Antibody Fv variants against N(4)-acetylcytidine amidohydrolase

The starting design is an antibody Fv modelled against N(4)-acetylcytidine amidohydrolase from Gammaproteobacteria. All structures here are computer-generated, and every binding effect is predicted from them rather than measured.

Target: MHPTKITFFERFEPIILSGDKTITIRDEAESHYVPGTRVAVHTLETDRWFCDIDIISVTPVNFDELTEEHARQEYLTLDKLKPLIREIYPGIESLYVIEYRLA

Starting design: VH: QVQLVQSGAEVKKPGSSVKVSCKASGYTKTPYTISWVRQAPGQGLEYLGIILSNFGDTNYNEKFKGRVTITADKSTSTAYMELSSLRSEDTAVYYCAREDHKKPSTERLEQVWGQGTMVTVSS VL: DVVMTQSPLSLPVTLGQPASISCRSSQSLTDPLGISFLYWFQQRPGQSPRRLIYEASKRDSGVPDRFSGSGSGTDFTLKISRVEAEDVGVYYCMQTFEFPPTFGQGTKLEIK

In silico complex, binder last:
């Protein structure tokens, strides 16, 4: 059994739909997506569906190993990406990079 | 258990504004949303809008034509809903509802509602 | 806005008997992957609403298993397998497929 739904903050909808944001960085609890599967994308705020994505890869990363390339794929700078992750996941060390494309 | 406590009942004149507060206890700094819903006497439920704690992003039901403003103060764990240019049909109980979102995924945490705030608009 | 229509609007039930509430939407609430953006709420007399069901069929934490949701597309059902005294109240469906979320008009469940 694999997950078939993922949520994002609504503010990210435009950059997901444009293809500018091509990864999401999650904790272990949300790391069980399966490459080659299709997943429905909803807003976190109201659970509104807005697109489908295909999962390309799921790659573990430590917080301290986040790079400018990860930030670019998030459509952010690294100095904005790291504080955002700390706000969402206070104190986290182990993360997973989930790469996707629009279905 | 998280609890939401709303400010007390208000009696307002048409054309004025009301600001209802919704204070949470026991929350961490994880992402959360606060939704506002109202219920006119003897009527069903109507959605007003929502705020996301992380960025203060809001989305409003267009029916209220820019009359509603939702804000949050993270330092006091309090959300606010302000409704301006009040009309008699705005008489309702106003509820806040909070959902914590530790992660934007399929796992849903328990949703918590405030006790409601009666706003009466009469001349 | 998506219009949500509930039936019946009033539902008298004998204690221990099942209850069934229907909710119909003006458009499909189900995405291409089969996920339905339909919620059920309970409002007991004098109380705030309480979420019971999300994604049409998933029970919220602490909700008794006598409550079940089903349906897809435009037609959804909430069932209570054995009605208890504490189940008295008004039940609302709500869609989140489009913003703003919209509610059905409510179904008042009463013990006869």
């Amino acid at each position: 059994m694999h997950p078939t739904k993922i949520t994002f903050f609504e503010r990210f909808e435009p950059i997901i739909l444009s293809g500018d944001k091509t990864i999401t960085i999650r904790d272990e609890a949300e790391s069980h997506y399966v490459p080659g599967t299709r997943v429905a994308v909803h807003t976190l705020e109201t659970d509104r569906w807005f697109c489908d994505i295909d999962i390309i890869s799921v790659t573990p990363v430590n917080f301290d190993e986040l790079t400018e390339e990860h930030a670019r794929q998030e459509y952010l700078t690294l100095d904005k990406l790291k504080p955002l992750i700390r706000e969402i996941y206070p104190g986290i060390e182990s993360l997973y990079v989930i790469e996707y494309r629009l279905a | 258990q998280v609890q939401l406590v709303q400010s007390g009942a208000e009696v307002k004149k048409p054309g004025s504004s009301v600001k209802v507060s919704c204070k949470a206890s026991g929350y961490t700094k994880t992402p959360y949303t606060i939704s506002w819903v109202r219920q006119a006497p003897g009527q069903g439920l109507e959605y007003l809008g929502i705020i996301l704690s992380n960025f203060g992003d809001t989305n409003y039901n267009e029916k209220f034509k820019g009359r509603v403003t939702i804000t949050a103060d993270k330092s006091t764990s309090t959300a606010y809903m302000e409704l301006s240019s009040l009309r008699s049909e705005d008489t309702a109980v106003y509820y806040c509802a909070r959902e914590d979102h530790k992660k934007p995924s399929t796992e849903r945490l328990e949703q918590v509602w405030g006790q409601g705030t009666m706003v009466t608009v009469s001349s | 806005d998506v219009v949500m229509t509930q039936s019946p609007l009033s539902l008298p039930v004998t204690l221990g008997q099942p209850a069934s509430i229907s909710c119909r939407s003006s458009q499909s609430l189900t995405d291409p992957l089969g996920i339905s953006f339909l919620y059920w709420f309970q409002q007991r007399p004098g109380q705030s609403p309480r979420r019971l069901i999300y994604e049409a069929s998933k029970r919220d934490s602490g909700v008794p298993d006598r409550f079940s949701g089903s349906g897809s597309g435009t037609d959804f059902t909430l069932k209570i397998s054995r009605v208890e005294a504490e189940d008295v109240g008004v039940y609302y469906c709500m869609q989140t497929f489009e913003f703003p979320p919209t509610f059905g008009q409510g179904t008042k469940l009463e013990i006869k």

HC and LC mark the antibody's heavy and light chains, and numbering is sequential along each chain. HC Leu52, Asn54 and Phe55 in CDR-H2 gather around target Phe9, beside helices carrying Arg11, Leu84, Glu87 and Ile88. CDR-H3 runs along target Lys5 and Thr7 and reaches Arg26 and Glu30. The LC covers the target strand from Arg38 to His42 and the following loop, including Thr46, Asp47 and Trp49.

Each variant is made from, and compared with, the best design so far, which I call the reference.

1. Per the model, HC p.Asn54Ile probably boosts affinity for the target. In CDR-H2, Asn lies against target Phe9 and Glu87 and hydrogen-bonds to the latter. Ile gives up that bond, keeps both neighbours and adds target Ile88. I infer that covering this greasy patch outweighs the hydrogen bond and a few contacts lost elsewhere. This variant becomes the reference.

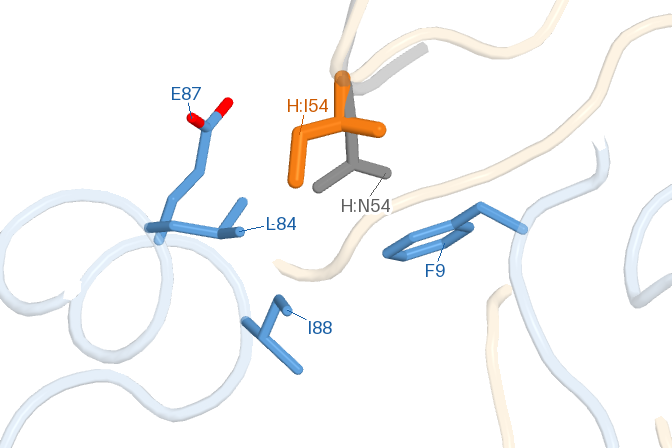
HC p.Asn54Ile with target Phe9, Leu84, Glu87 and Ile88, showing the old side chain in gray, the new one in orange and the target in blue. Dashes in these pictures mark polar contacts in a single prediction; the text counts only contacts that most of the models share.

2. By the model's reckoning, the LC p.Thr96Tyr variant is a weaker binder than the reference. This CDR-L3 threonine hydrogen-bonds to the backbone of target Thr46, whereas Tyr rests against target Asp47 without that bond. Its hydroxyl probably sits too far out to do the same job, so Thr stays.

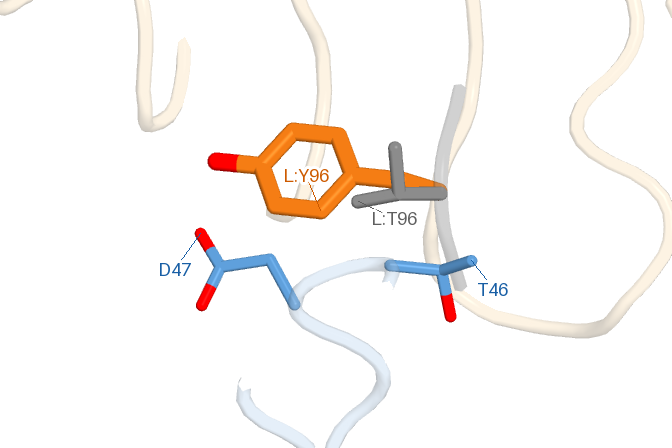
LC p.Thr96Tyr beside target Thr46 and Asp47.

3. The predicted effect of HC p.Leu52Arg on target engagement is a large reduction relative to the reference. Leu, in CDR-H2, nestles against target Phe9 and Glu45. The Arg variant cannot be placed reliably, so there are no new contacts to interpret. My guess is that a long, charged side chain fits badly here, even with a glutamate nearby. Leu is kept.

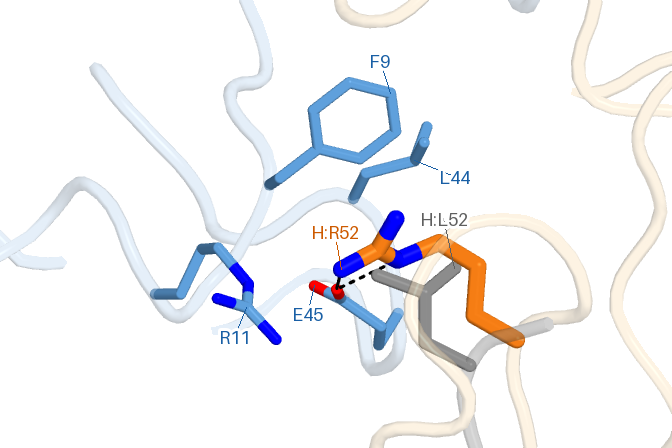
HC p.Leu52Arg with target Phe9, Arg11, Leu44 and Glu45.

4. Should HC p.Lys103Gly be adopted, the target is expected to be held more tightly. In CDR-H3, Lys forms a salt bridge with target Asp27 and touches Glu30, while Gly only grazes target Phe9, Leu44, Ile88 and Tyr89. Next door, however, HC Pro104 gains backbone hydrogen bonds to target Thr7 and Arg26, plus contact with Phe9. Glycine's flexibility may let the loop settle closer. The mutation is carried forward.

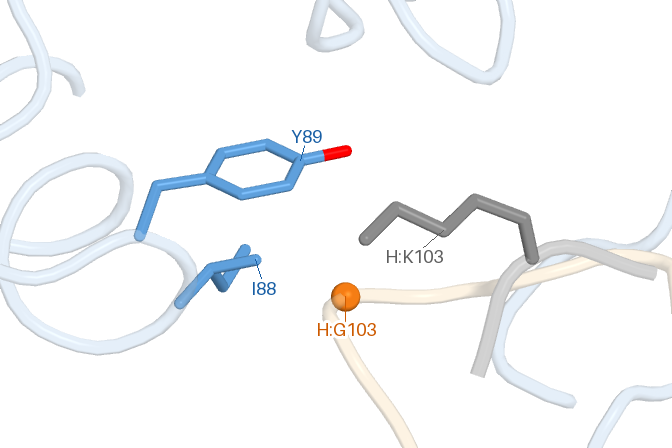
HC p.Lys103Gly near target Ile88 and Tyr89, with the old binder overlaid on the new pose.

5. The way I read the prediction, HC p.Ile54His is a loss for binding. His hydrogen-bonds to target Glu87, as Asn did, but surrenders the contacts Ile makes with target Phe9 and Ile88. Again, nonpolar coverage seems worth more here than a polar link to the glutamate. Ile remains.

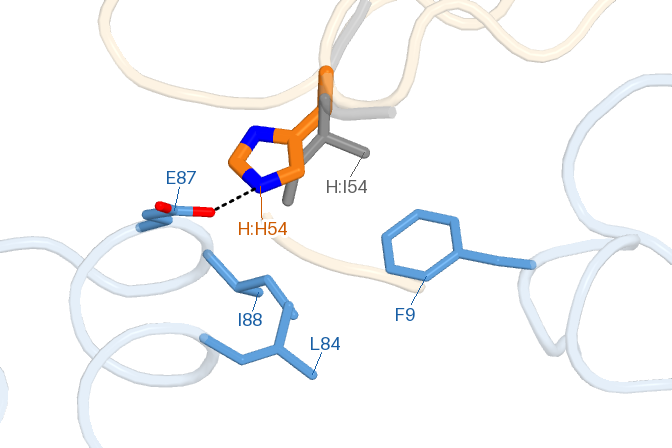
HC p.Ile54His among target Phe9, Leu84, Glu87 and Ile88.

6. With HC p.Phe55Glu in place, the target is predicted to be engaged worse than by the reference. The CDR-H2 ring lies across target Phe9, Arg11 and Leu84. Glu retains only the arginine, with which it forms a salt bridge. That charge pair apparently cannot repay the lost hydrophobic packing, and Phe is retained.

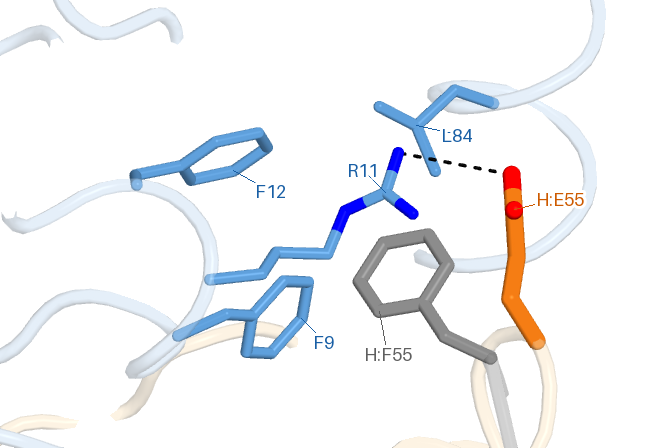
HC p.Phe55Glu with target Phe9, Arg11, Phe12 and Leu84.

7. Per the model, LC p.Phe37Ser probably boosts affinity by a large margin. In CDR-L1, Phe presses against target Lys5, His42 and Asp47, whereas Ser hydrogen-bonds to the Asp47 backbone. LC Tyr39 also gains packing on that aspartate, and LC Thr96 picks up hydrogen bonds to the backbone of target Thr46 and Asp47. The ring may have been holding the LC away from this loop. This variant is the new reference.

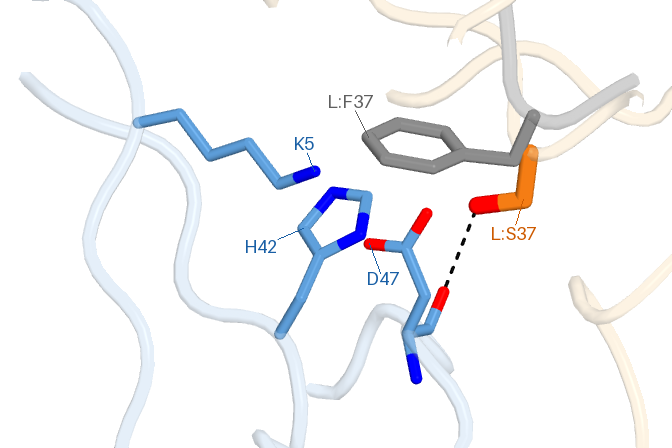
LC p.Phe37Ser beside target Lys5, His42 and Asp47.

8. By the model's reckoning, the LC p.Asp31Thr variant is about as good a binder as the reference. This CDR-L1 aspartate hydrogen-bonds to target His42 and leans on Trp49. Thr keeps only the tryptophan contact, which suggests that the hydrogen bond adds little on balance. The reference stands.

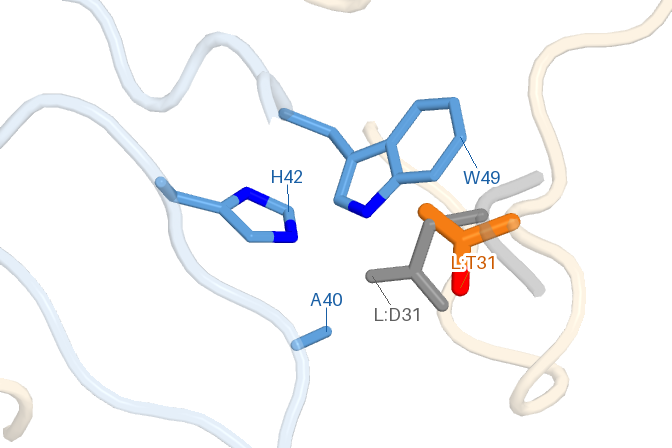
LC p.Asp31Thr with target Ala40, His42 and Trp49.

9. For LC p.Asp31Asn, computed target engagement is comparable to the reference. Asn preserves both the bond to target His42 and the packing on Trp49, although some contacts elsewhere drop away. Since it is close to Asp in shape but neutral, the negative charge looks unnecessary. The mutation is not taken up.

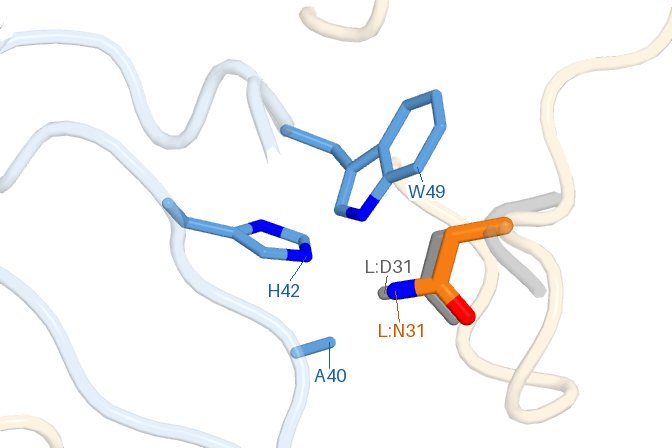
LC p.Asp31Asn near target Ala40, His42 and Trp49.

10. Should HC p.Ile54Phe be adopted, the model expects the target to be held about equally tightly. Phe exchanges target Phe9 for Leu84 while staying against Glu87 and Ile88. Both hydrophobic residues tried here reach target Ile88, and neither polar one does, so that contact may be what separates them. Ile stays in the reference.

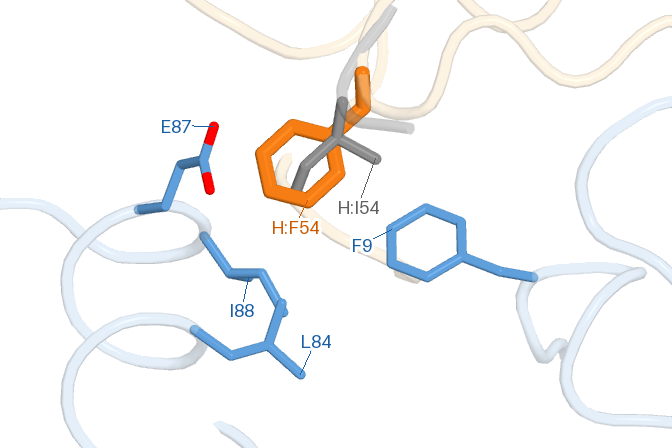
HC p.Ile54Phe with target Phe9, Leu84, Glu87 and Ile88.

11. The way I see the prediction, HC p.Ser105Asn is a non-event for binding. Ser, in CDR-H3, bonds through its backbone to target Thr7. Asn instead hydrogen-bonds to target Asp27 and Tyr89 and touches Glu30, while HC Pro104 loses its backbone bond to target Arg26. It looks like an even trade of polar contacts, and Ser is kept.

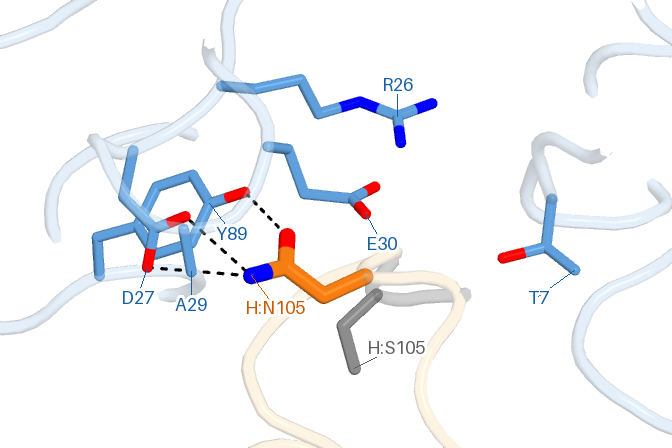
HC p.Ser105Asn among target Thr7, Arg26, Asp27, Glu30 and Tyr89.

12. With LC p.Ile35Glu in place, the modelled target is engaged about as well as by the reference. The CDR-L1 isoleucine touches target Thr4 and Lys5. Glu keeps only the lysine and makes no salt bridge with it, a reminder that neighbouring opposite charges do not always pair. The reference is unchanged.

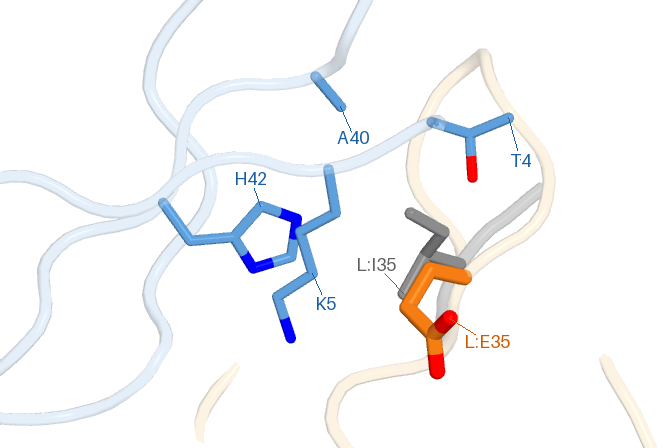
LC p.Ile35Glu with target Thr4, Lys5, Ala40 and His42.

13. Per the model, HC p.Thr106Ser probably does little to alter affinity. This CDR-H3 threonine lies against target Lys5 and Ile6 and hydrogen-bonds with Thr7, Glu30 and Tyr33. Ser engages just target Thr7, through packing and a backbone bond, and nearby CDR-H3 contacts also disappear. The contacts do not explain why this costs so little. Thr stays.

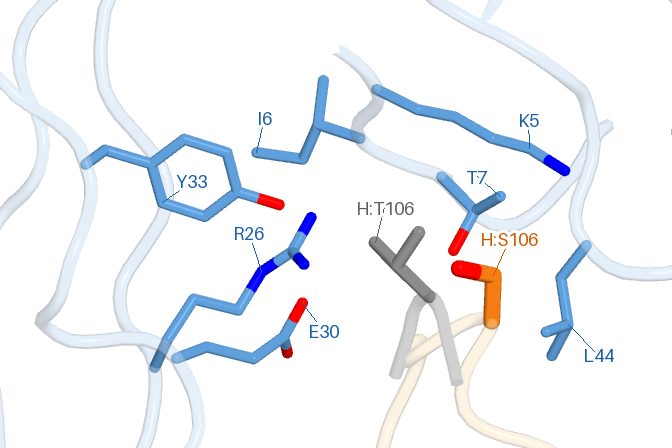
HC p.Thr106Ser beside target Lys5, Ile6, Thr7, Glu30 and Tyr33.

14. By the model's reckoning, the LC p.Asp31Val variant binds about as well as the reference. Val cannot reproduce the aspartate's hydrogen bond to target His42, but it still rests on Trp49. Taken with Thr and Asn, this suggests that a compact side chain against the tryptophan suffices, polar or not. Asp is retained.

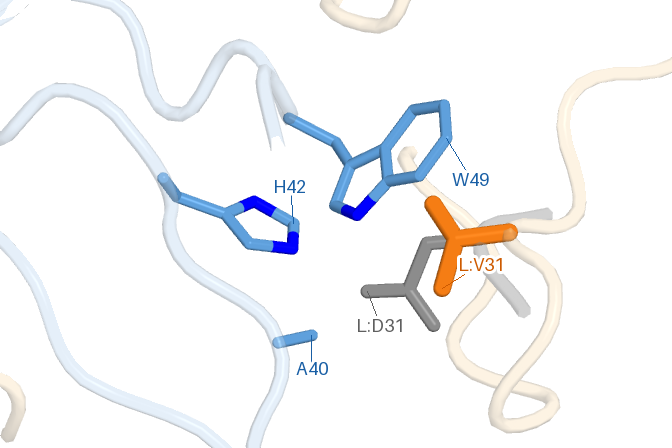
LC p.Asp31Val with target Ala40, His42 and Trp49.

15. Predicted target engagement after HC p.Ile50Leu is comparable to the reference. In CDR-H2, Ile spans target Glu45 and Thr46, whereas Leu reaches only the glutamate. HC Thr33 loses touch with target Glu45, but LC Thr96 now meets target Thr46, which may compensate. Ile is kept.

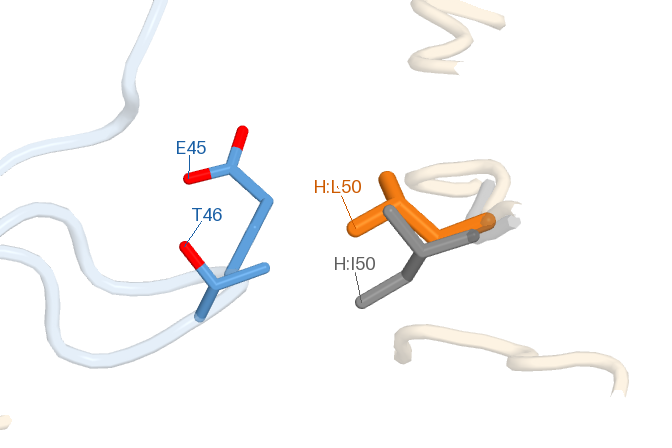
HC p.Ile50Leu next to target Glu45 and Thr46.

16. Should HC p.Thr106Asn be adopted, the predicted hold on the target would be much the same. Like Ser, Asn sits against target Thr7 and keeps a backbone bond to it while shedding the rest of the threonine's network. That shared bond needs no particular side chain, which could account for the tolerance. The reference keeps Thr.

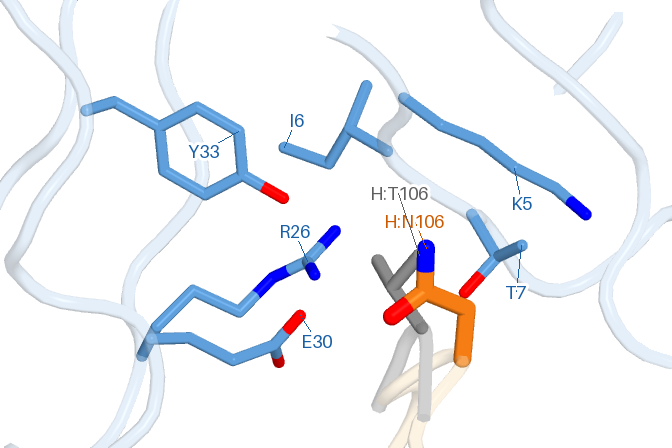
HC p.Thr106Asn with target Lys5, Ile6, Thr7, Glu30 and Tyr33.

17. As I read the model, LC p.Asp31Tyr is a loss for binding. Tyr keeps the bond to target His42 and the Trp49 contact, and adds packing on Ala40 and His42. Elsewhere, LC Pro32 leaves target Asp52, LC Ser37 loses its bond to target Asp47, and HC Asp57 stops packing against target Arg11. The Val variant tolerates those same LC losses, so they are not explanation enough. I suspect the bulky ring shifts how the whole Fv sits. Asp stays.

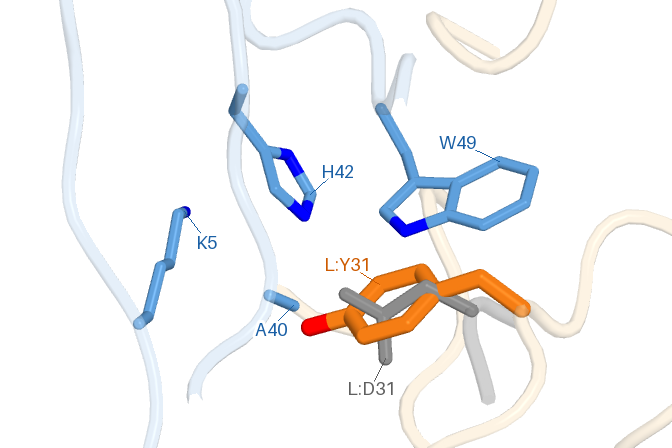
LC p.Asp31Tyr among target Lys5, Ala40, His42 and Trp49.

18. With LC p.Ser37Asp in place, the target is predicted to be engaged about as well as by the reference. Asp replaces the serine's bond to the target Asp47 backbone with bonds to target His42 and the Trp49 backbone, perhaps offset by repulsion from Asp47. Since both small residues do similarly, the earlier gain more likely comes from removing Phe's bulk than from one specific bond. Ser is kept.

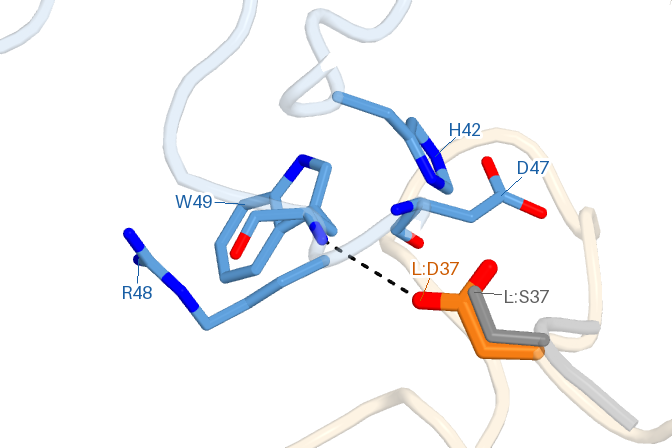
LC p.Ser37Asp with target His42, Asp47, Arg48 and Trp49.

The best design overall is variant 7, which combines HC p.Asn54Ile, HC p.Lys103Gly and LC p.Phe37Ser. It is predicted to bind far better than the start, and its interface is modelled with confidence.

Final design: VH: QVQLVQSGAEVKKPGSSVKVSCKASGYTKTPYTISWVRQAPGQGLEYLGIILSIFGDTNYNEKFKGRVTITADKSTSTAYMELSSLRSEDTAVYYCAREDHKGPSTERLEQVWGQGTMVTVSS VL: DVVMTQSPLSLPVTLGQPASISCRSSQSLTDPLGISSLYWFQQRPGQSPRRLIYEASKRDSGVPDRFSGSGSGTDFTLKISRVEAEDVGVYYCMQTFEFPPTFGQGTKLEIK

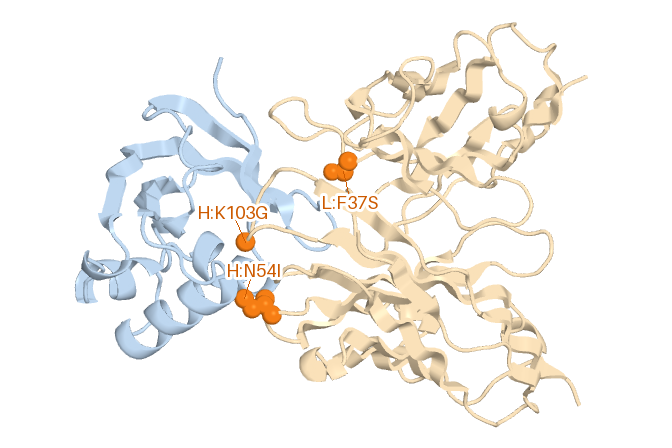
The whole final complex, with the target in pale blue, the binder in pale orange and side chains that differ from the start as orange spheres.

So what does this target want? Around target Phe9, Leu84 and Ile88, the predictions favor a hydrophobic CDR-H2: Leu at HC 52, Ile or Phe at HC 54, and Phe at HC 55. In CDR-H3 they favor Gly over Lys at HC 103, with the following backbone bonding to target Thr7. At the target's Thr46 to Trp49 loop, they favor a small polar residue, Ser or Asp, at LC 37, Thr at LC 96, and something compact at LC 31. HC 50, 105 and 106 and LC 35 tolerate the replacements tried.

The predictions argue against aromatic bulk at LC 31, 37 and 96, against Arg at HC 52, and against trading hydrophobic packing at HC 54 or 55 for a hydrogen bond or salt bridge.